Substitutions in a helical minibinder modelled against a Bacteroidota response regulator

The starting design is a 63-residue minibinder, two helices joined by a short loop, that lies along a largely helical face of a response regulator from Bacteroidota. The target sequence may represent a single domain of that protein.

Target: MEVSIYWSIKSKQYYQYLFYLYRLIWKPIKKLLFIDDEPSLLELAPLMFDEYEVLASNAAGSILNLIEKFNPDIILLDIFMRMGGGLDICQTIKSHPKYASIPVLLMTAGTIKEEFYQYGADGIIEKPFDTPAVMMQISSLIE

Starting design: MSAAERRRLRKRLREIHPEMVFLEGVANRIDATGSDDQELIQAVITRAEELLSAAISIYEQLA

All structures and outcomes described here are computational predictions, with no measured affinities behind them. Binder helix 1 runs from salt bridges with target D50 and E51, past target W26, Y22 and F19, to hydrogen bonds with target Y15 and Q16. Helix 2 returns alongside it, covering target Y14, L18 and L21 and reaching the target loop at W26 and K27. Each mutant is made from, and compared with, the best design so far, called the baseline. Substitutions always refer to the binder.

The mutant N28D/I56V ranks about level with the starting design. In helix 1, N28 hydrogen-bonds to target Q16, whereas D28 only grazes it. Position 56 in helix 2 is marginal to target I25 as either isoleucine or valine. Some neighboring contacts with target Y15 and F19 also lapse without evident net cost. Neither substitution is kept.

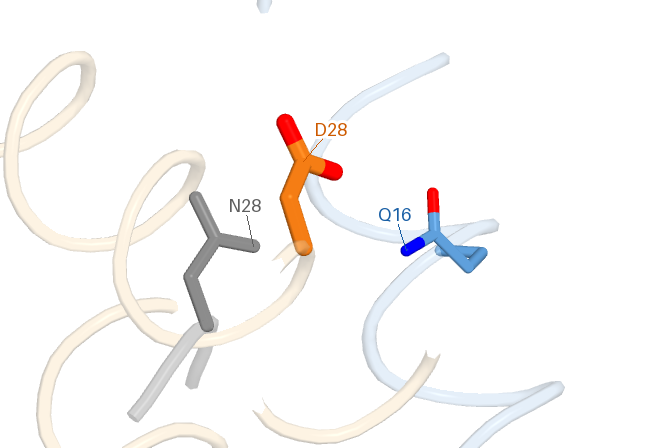
N28D beside target Q16, with the old side chain in gray, the new one in orange and target residues in blue. These views use one predicted model apiece and draw its polar contacts as dashes; the description keeps to bonds found in a majority of the models.

R7M/R14Q, both in helix 1, is predicted to stabilize the complex. M7 gives up the arginine's salt bridge to target D50 but stays against that residue, and Q14 preserves the contact with target I29. Binder A3 also settles against target L47 and D50. Uncharged side chains may suit these partly nonpolar surroundings, although the two effects cannot be separated. This mutant becomes the baseline.

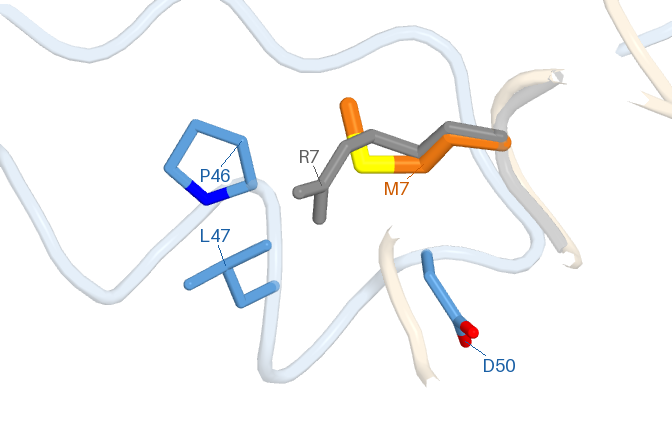
R7M with target P46, L47 and D50, the old binder superposed on the new pose.

Q14L is computed to be favorable and is carried forward. Glutamine contacts target I29, while leucine reaches both I29 and E53, and binder Y59 regains a contact with target W26 that had lapsed in the previous step. A hydrophobic side chain probably makes the better partner for the isoleucine.

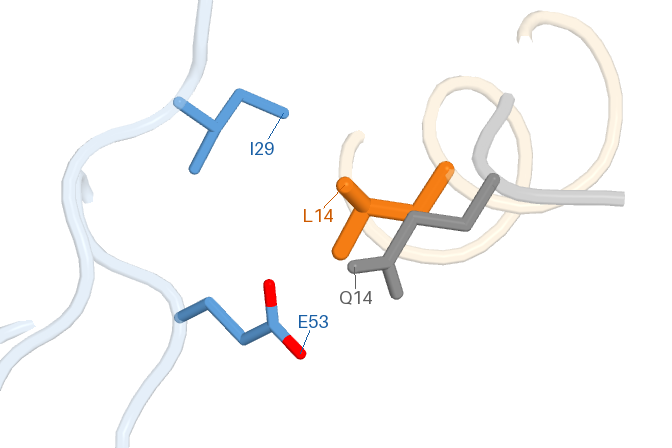
Q14L with target I29 and E53.

L13R/D31Q is predicted to be severely damaging and is discarded. In helix 1, D31 lies against target Y15 and hydrogen-bonds to it and to Q16, whereas the longer, neutral Q31 merely brushes Q16. R13 loses the leucine's faint contact with target W26 and I29, and the backbone hydrogen bond from binder A27 to target Y15 disappears. Either substitution could be responsible.

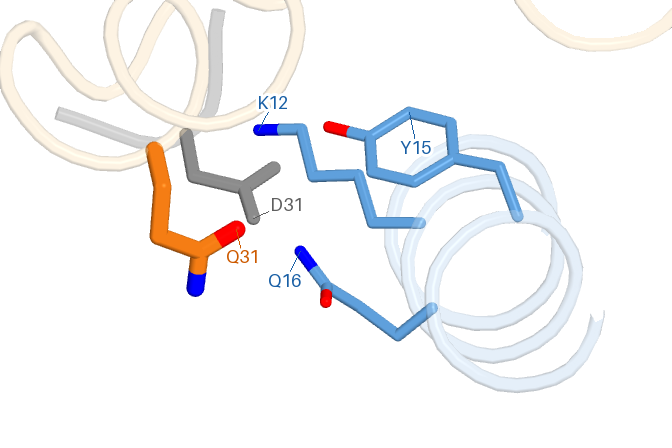
D31Q with target K12, Y15 and Q16.

I30L/A55V ranks far lower than the baseline and is dropped. Beforehand, I30 in helix 1 skims target K12 and Y15, and A55 in helix 2 sits against target Y22. The mutant cannot be placed reliably on the target, so its contacts are unknown. A branched valine might crowd the tyrosine, but this is conjecture and I30L may contribute.

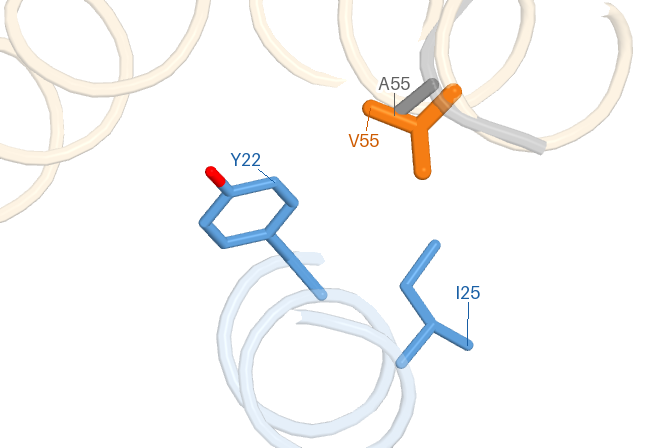
A55V with target Y22 and I25, the mutant superposed on the baseline pose.

L13A alone is predicted to destabilize the complex greatly, so leucine stays. L13 has only glancing contact with target W26 and I29, and alanine has none that persists. Farther along helix 1, binder A3 loses target L47 and binder R6 loses its salt bridge to target D50. The small direct contact hardly explains so large an effect. Leucine may instead support the binder's fold or the seating of this helix, which could also apply to the earlier L13R mutant.

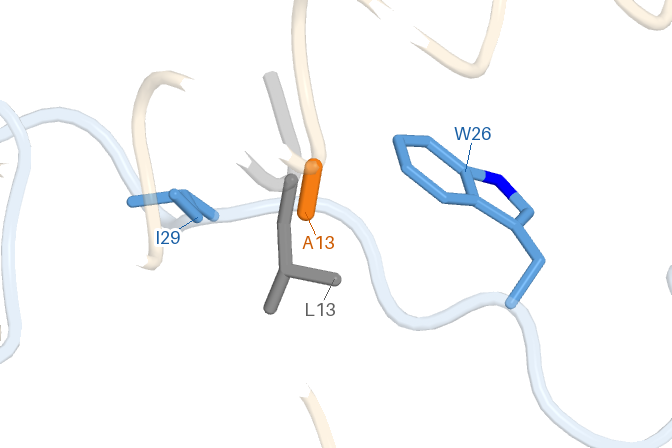
L13A with target W26 and I29.

H17F/E49L is computed to be highly unfavorable and is not adopted. F17 in helix 1 still rests against target Y22 and W26 but cannot form the histidine's hydrogen bond to Y22. L49 in helix 2 keeps target L18 but loses the glutamate's contact and hydrogen bond with target Y14. Salt bridges from binder R10 to target D50 and from binder D36 to target K12 also go. The target tyrosines may need polar partners, though neither substitution is isolated.

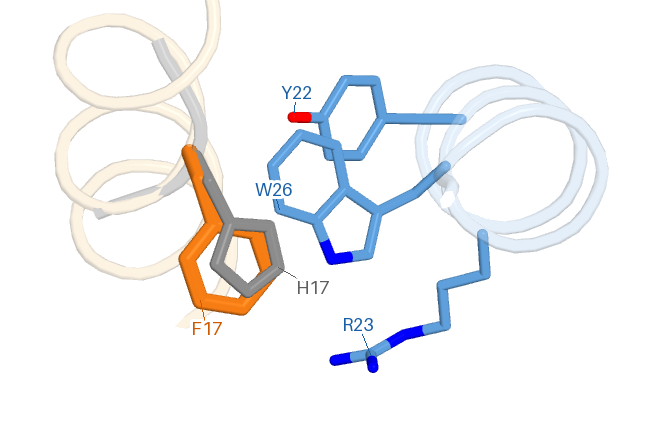
H17F with target Y22, R23 and W26.

A4L/I30M ranks higher and becomes the baseline. At opposite ends of helix 1, both substitutions turn marginal contacts into firmer ones. L4 lies against target L47, which alanine scarcely reaches, and M30 rests on target Y15 and makes a backbone hydrogen bond with target K12. The added nonpolar contact plausibly outweighs the loss of the salt bridge between binder D36 and target K12, but the gain belongs to the pair.

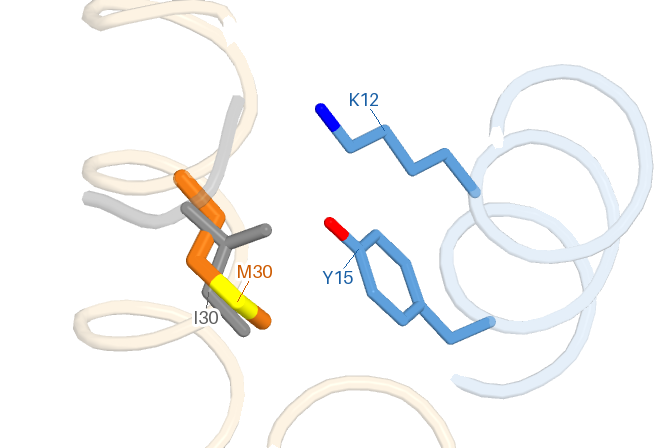
I30M with target K12 and Y15.

E24P/E49K is predicted to be damaging and is set aside. P24 remains against target F19 but loses the glutamate's salt bridge to target R23. K49 still contacts target Y14 and L18, without the hydrogen bond to Y14. Proline may also distort helix 1, consistent with nearby binder A27 and N28 losing their hydrogen bonds to target Y15 and Q16. A new salt bridge from binder D31 to target K12 does not compensate.

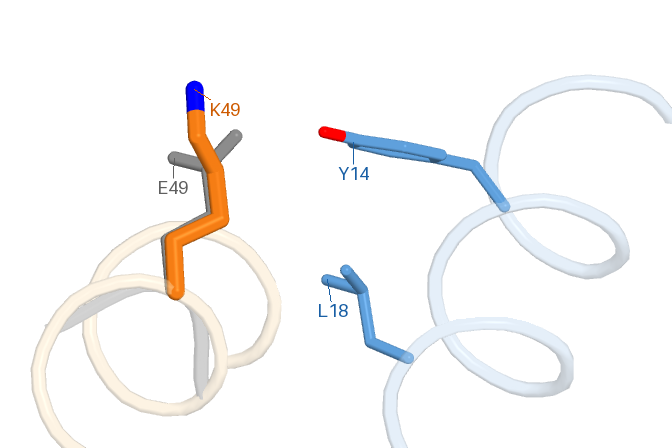
E49K with target Y14 and L18.

M7R/Y59N is predicted to destabilize the complex markedly, and the baseline stands. In the current pose M7 covers target P46 and L47, whereas arginine retains only P46. Near the end of helix 2, Y59 lies across target I25, W26 and K27 and hydrogen-bonds to the K27 backbone. The smaller N59 offers only a hydrogen bond to the I25 backbone. Both substitutions remove nonpolar contact, and their shares of the penalty are unresolved.

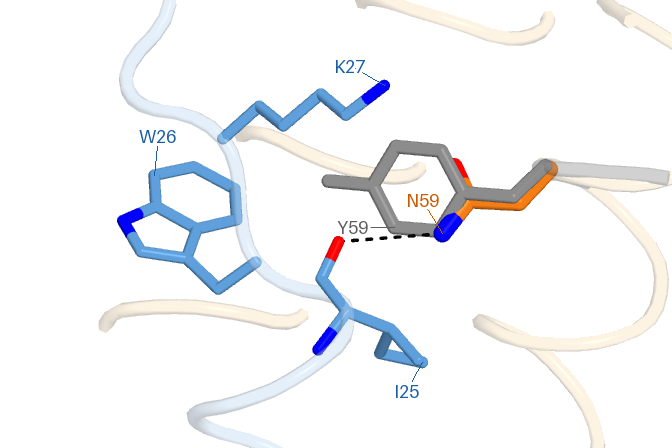
Y59N with target I25, W26 and K27.

L14R, which restores the starting residue, is computed to be unfavorable. Arginine keeps the contacts with target I29 and E53 and even adds a salt bridge to E53. Together with Q14L, this suggests that hydrophobic character beside I29 is worth more than an ion pair, perhaps because charged groups are costly to strip of water. Leucine is retained.

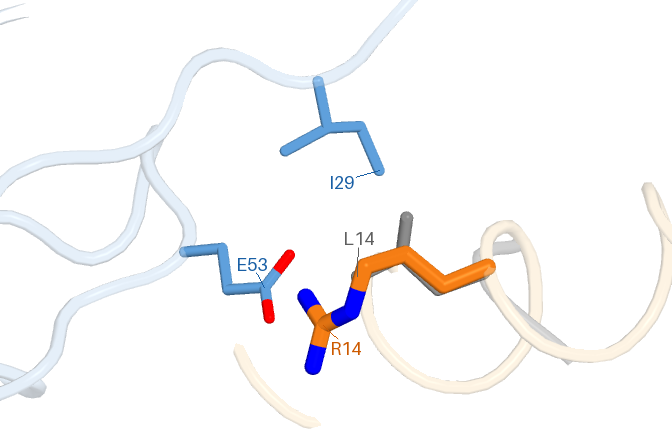
L14R with target I29 and E53.

L4F/Q38N is predicted to be tolerated, with no clear change in rank. F4 takes over the leucine's contact with target L47. In helix 2, Q38 hydrogen-bonds to target S4, while the shorter N38 loses that bond and only brushes target S8. This peripheral bond appears dispensable, but the baseline is unchanged.

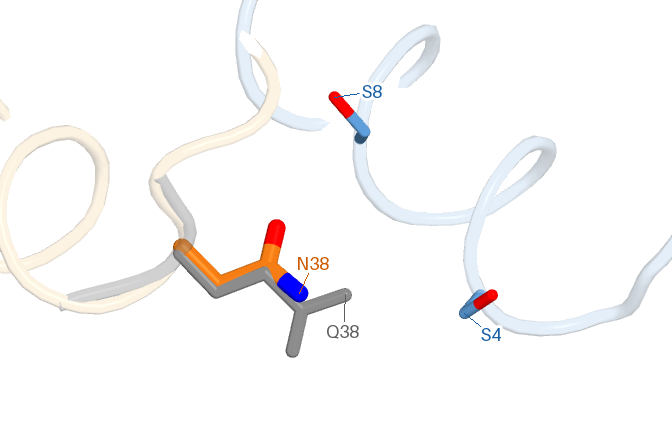
Q38N with target S4 and S8.

S35Y is computed to be essentially neutral and is not carried forward. This loop residue hydrogen-bonds to target K12 through its backbone, which tyrosine does as readily as serine. The aromatic ring finds no additional target contact.

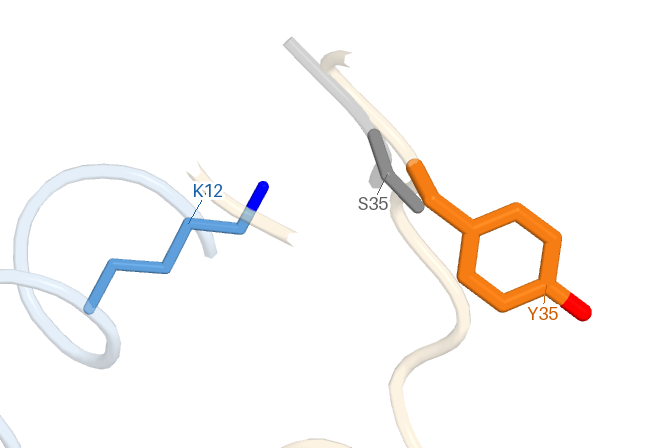
S35Y with target K12.

L4F on its own ranks alongside the baseline, which keeps its leucine. Both side chains lie against target L47, suggesting that either hydrophobic residue suffices and that extra bulk adds nothing. The result also implies that F4 was not masking a substantial cost of Q38N.

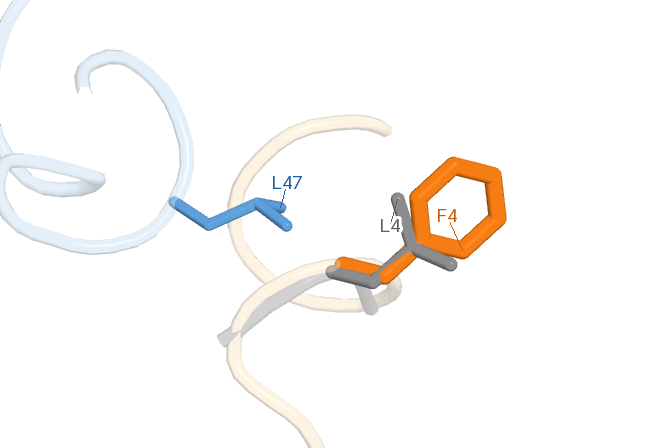
L4F with target L47.

Y59D is predicted to be strongly damaging and is rejected. Aspartate makes only slight contact with target I25, abandoning W26, K27 and the hydrogen bond to the K27 backbone. The distant salt bridge from binder R10 to target D50 is lost too. This single substitution isolates the importance of Y59, and with the earlier Y59N mutant it suggests that short polar side chains cannot replace the ring against this loop.

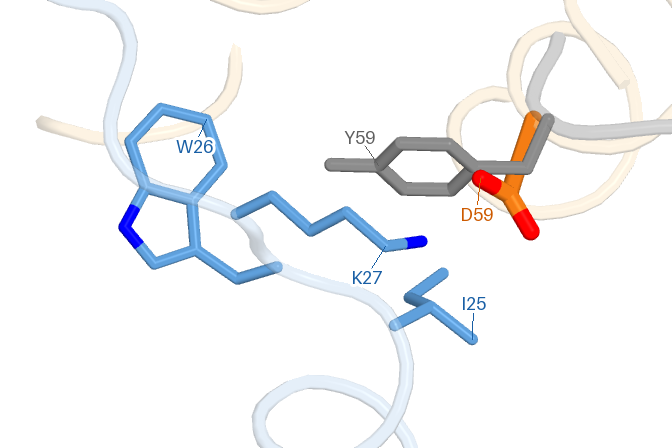
Y59D with target I25, W26 and K27.

M30A/D36E is predicted to be tolerated, without an advantage that would displace the baseline. A30 loses the methionine's contacts with target K12 and Y15, and in the loop E36 loses the aspartate's faint contact with target S8. Binder N28 and D31 also stop hydrogen-bonding to target Q16. The contacts do not explain why these losses cost so little, but the outcome cautions against crediting M30 for the earlier gain from A4L/I30M.

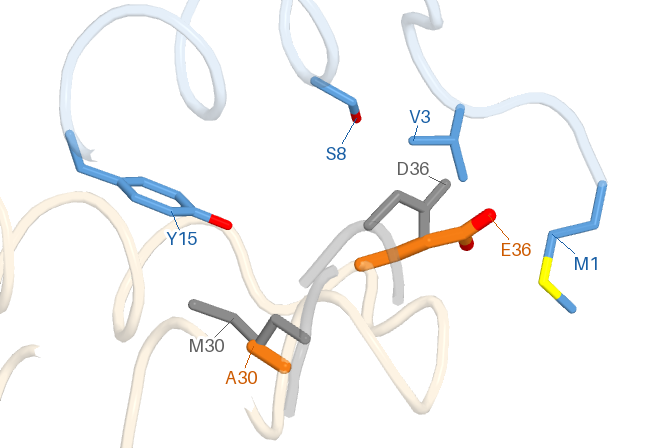
D36E and M30A with target M1, V3, S8 and Y15.

The best design overall carries A4L, R7M, R14L and I30M. It ranks far higher than the starting design, and its interface is predicted with confidence.

Final design: MSALERMRLRKRLLEIHPEMVFLEGVANRMDATGSDDQELIQAVITRAEELLSAAISIYEQLA

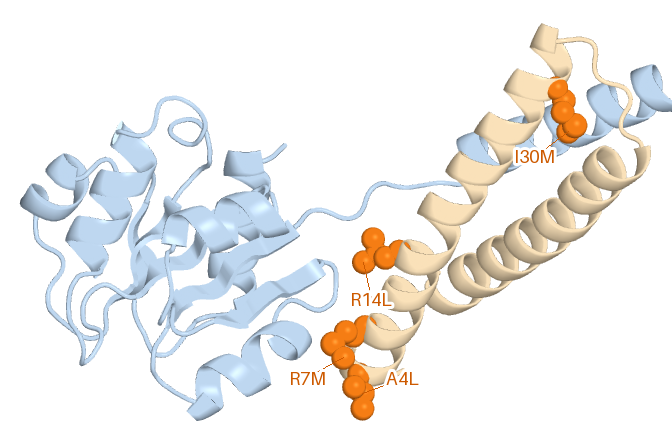
The final complex, with the target in pale blue, the binder in pale orange and side chains that differ from the start as orange spheres.

The predictions favor a binder that covers the target's aromatic helical face and the nonpolar patches beside it. Binder M20, L23, A27, I41, V44, I45, A48 and L52 form the central contact with target Y14, Y15, L18, F19, L21 and Y22, although none was varied. Single substitutions give the firmest support to tyrosine at binder position 59, against target I25 to K27, leucine at 14, beside target I29, and leucine at 13, despite its slight direct contact. Paired substitutions point more tentatively to methionine at 7 and leucine or phenylalanine at 4, over target P46 and L47.

The predictions also favor keeping binder H17, D31 and E49 as hydrogen-bond partners for target Y22, Y15 and Y14, E24 opposite target R23, and a small residue at 55, though each was changed only as part of a pair. Binder positions 28, 35, 36, 38 and 56 accept the replacements tried, and 30 accepts methionine or alanine. Changes to avoid are shortening residue 13, placing a short polar residue at 59, trading leucine at 14 for a salt bridge and, probably, introducing proline into the middle of helix 1.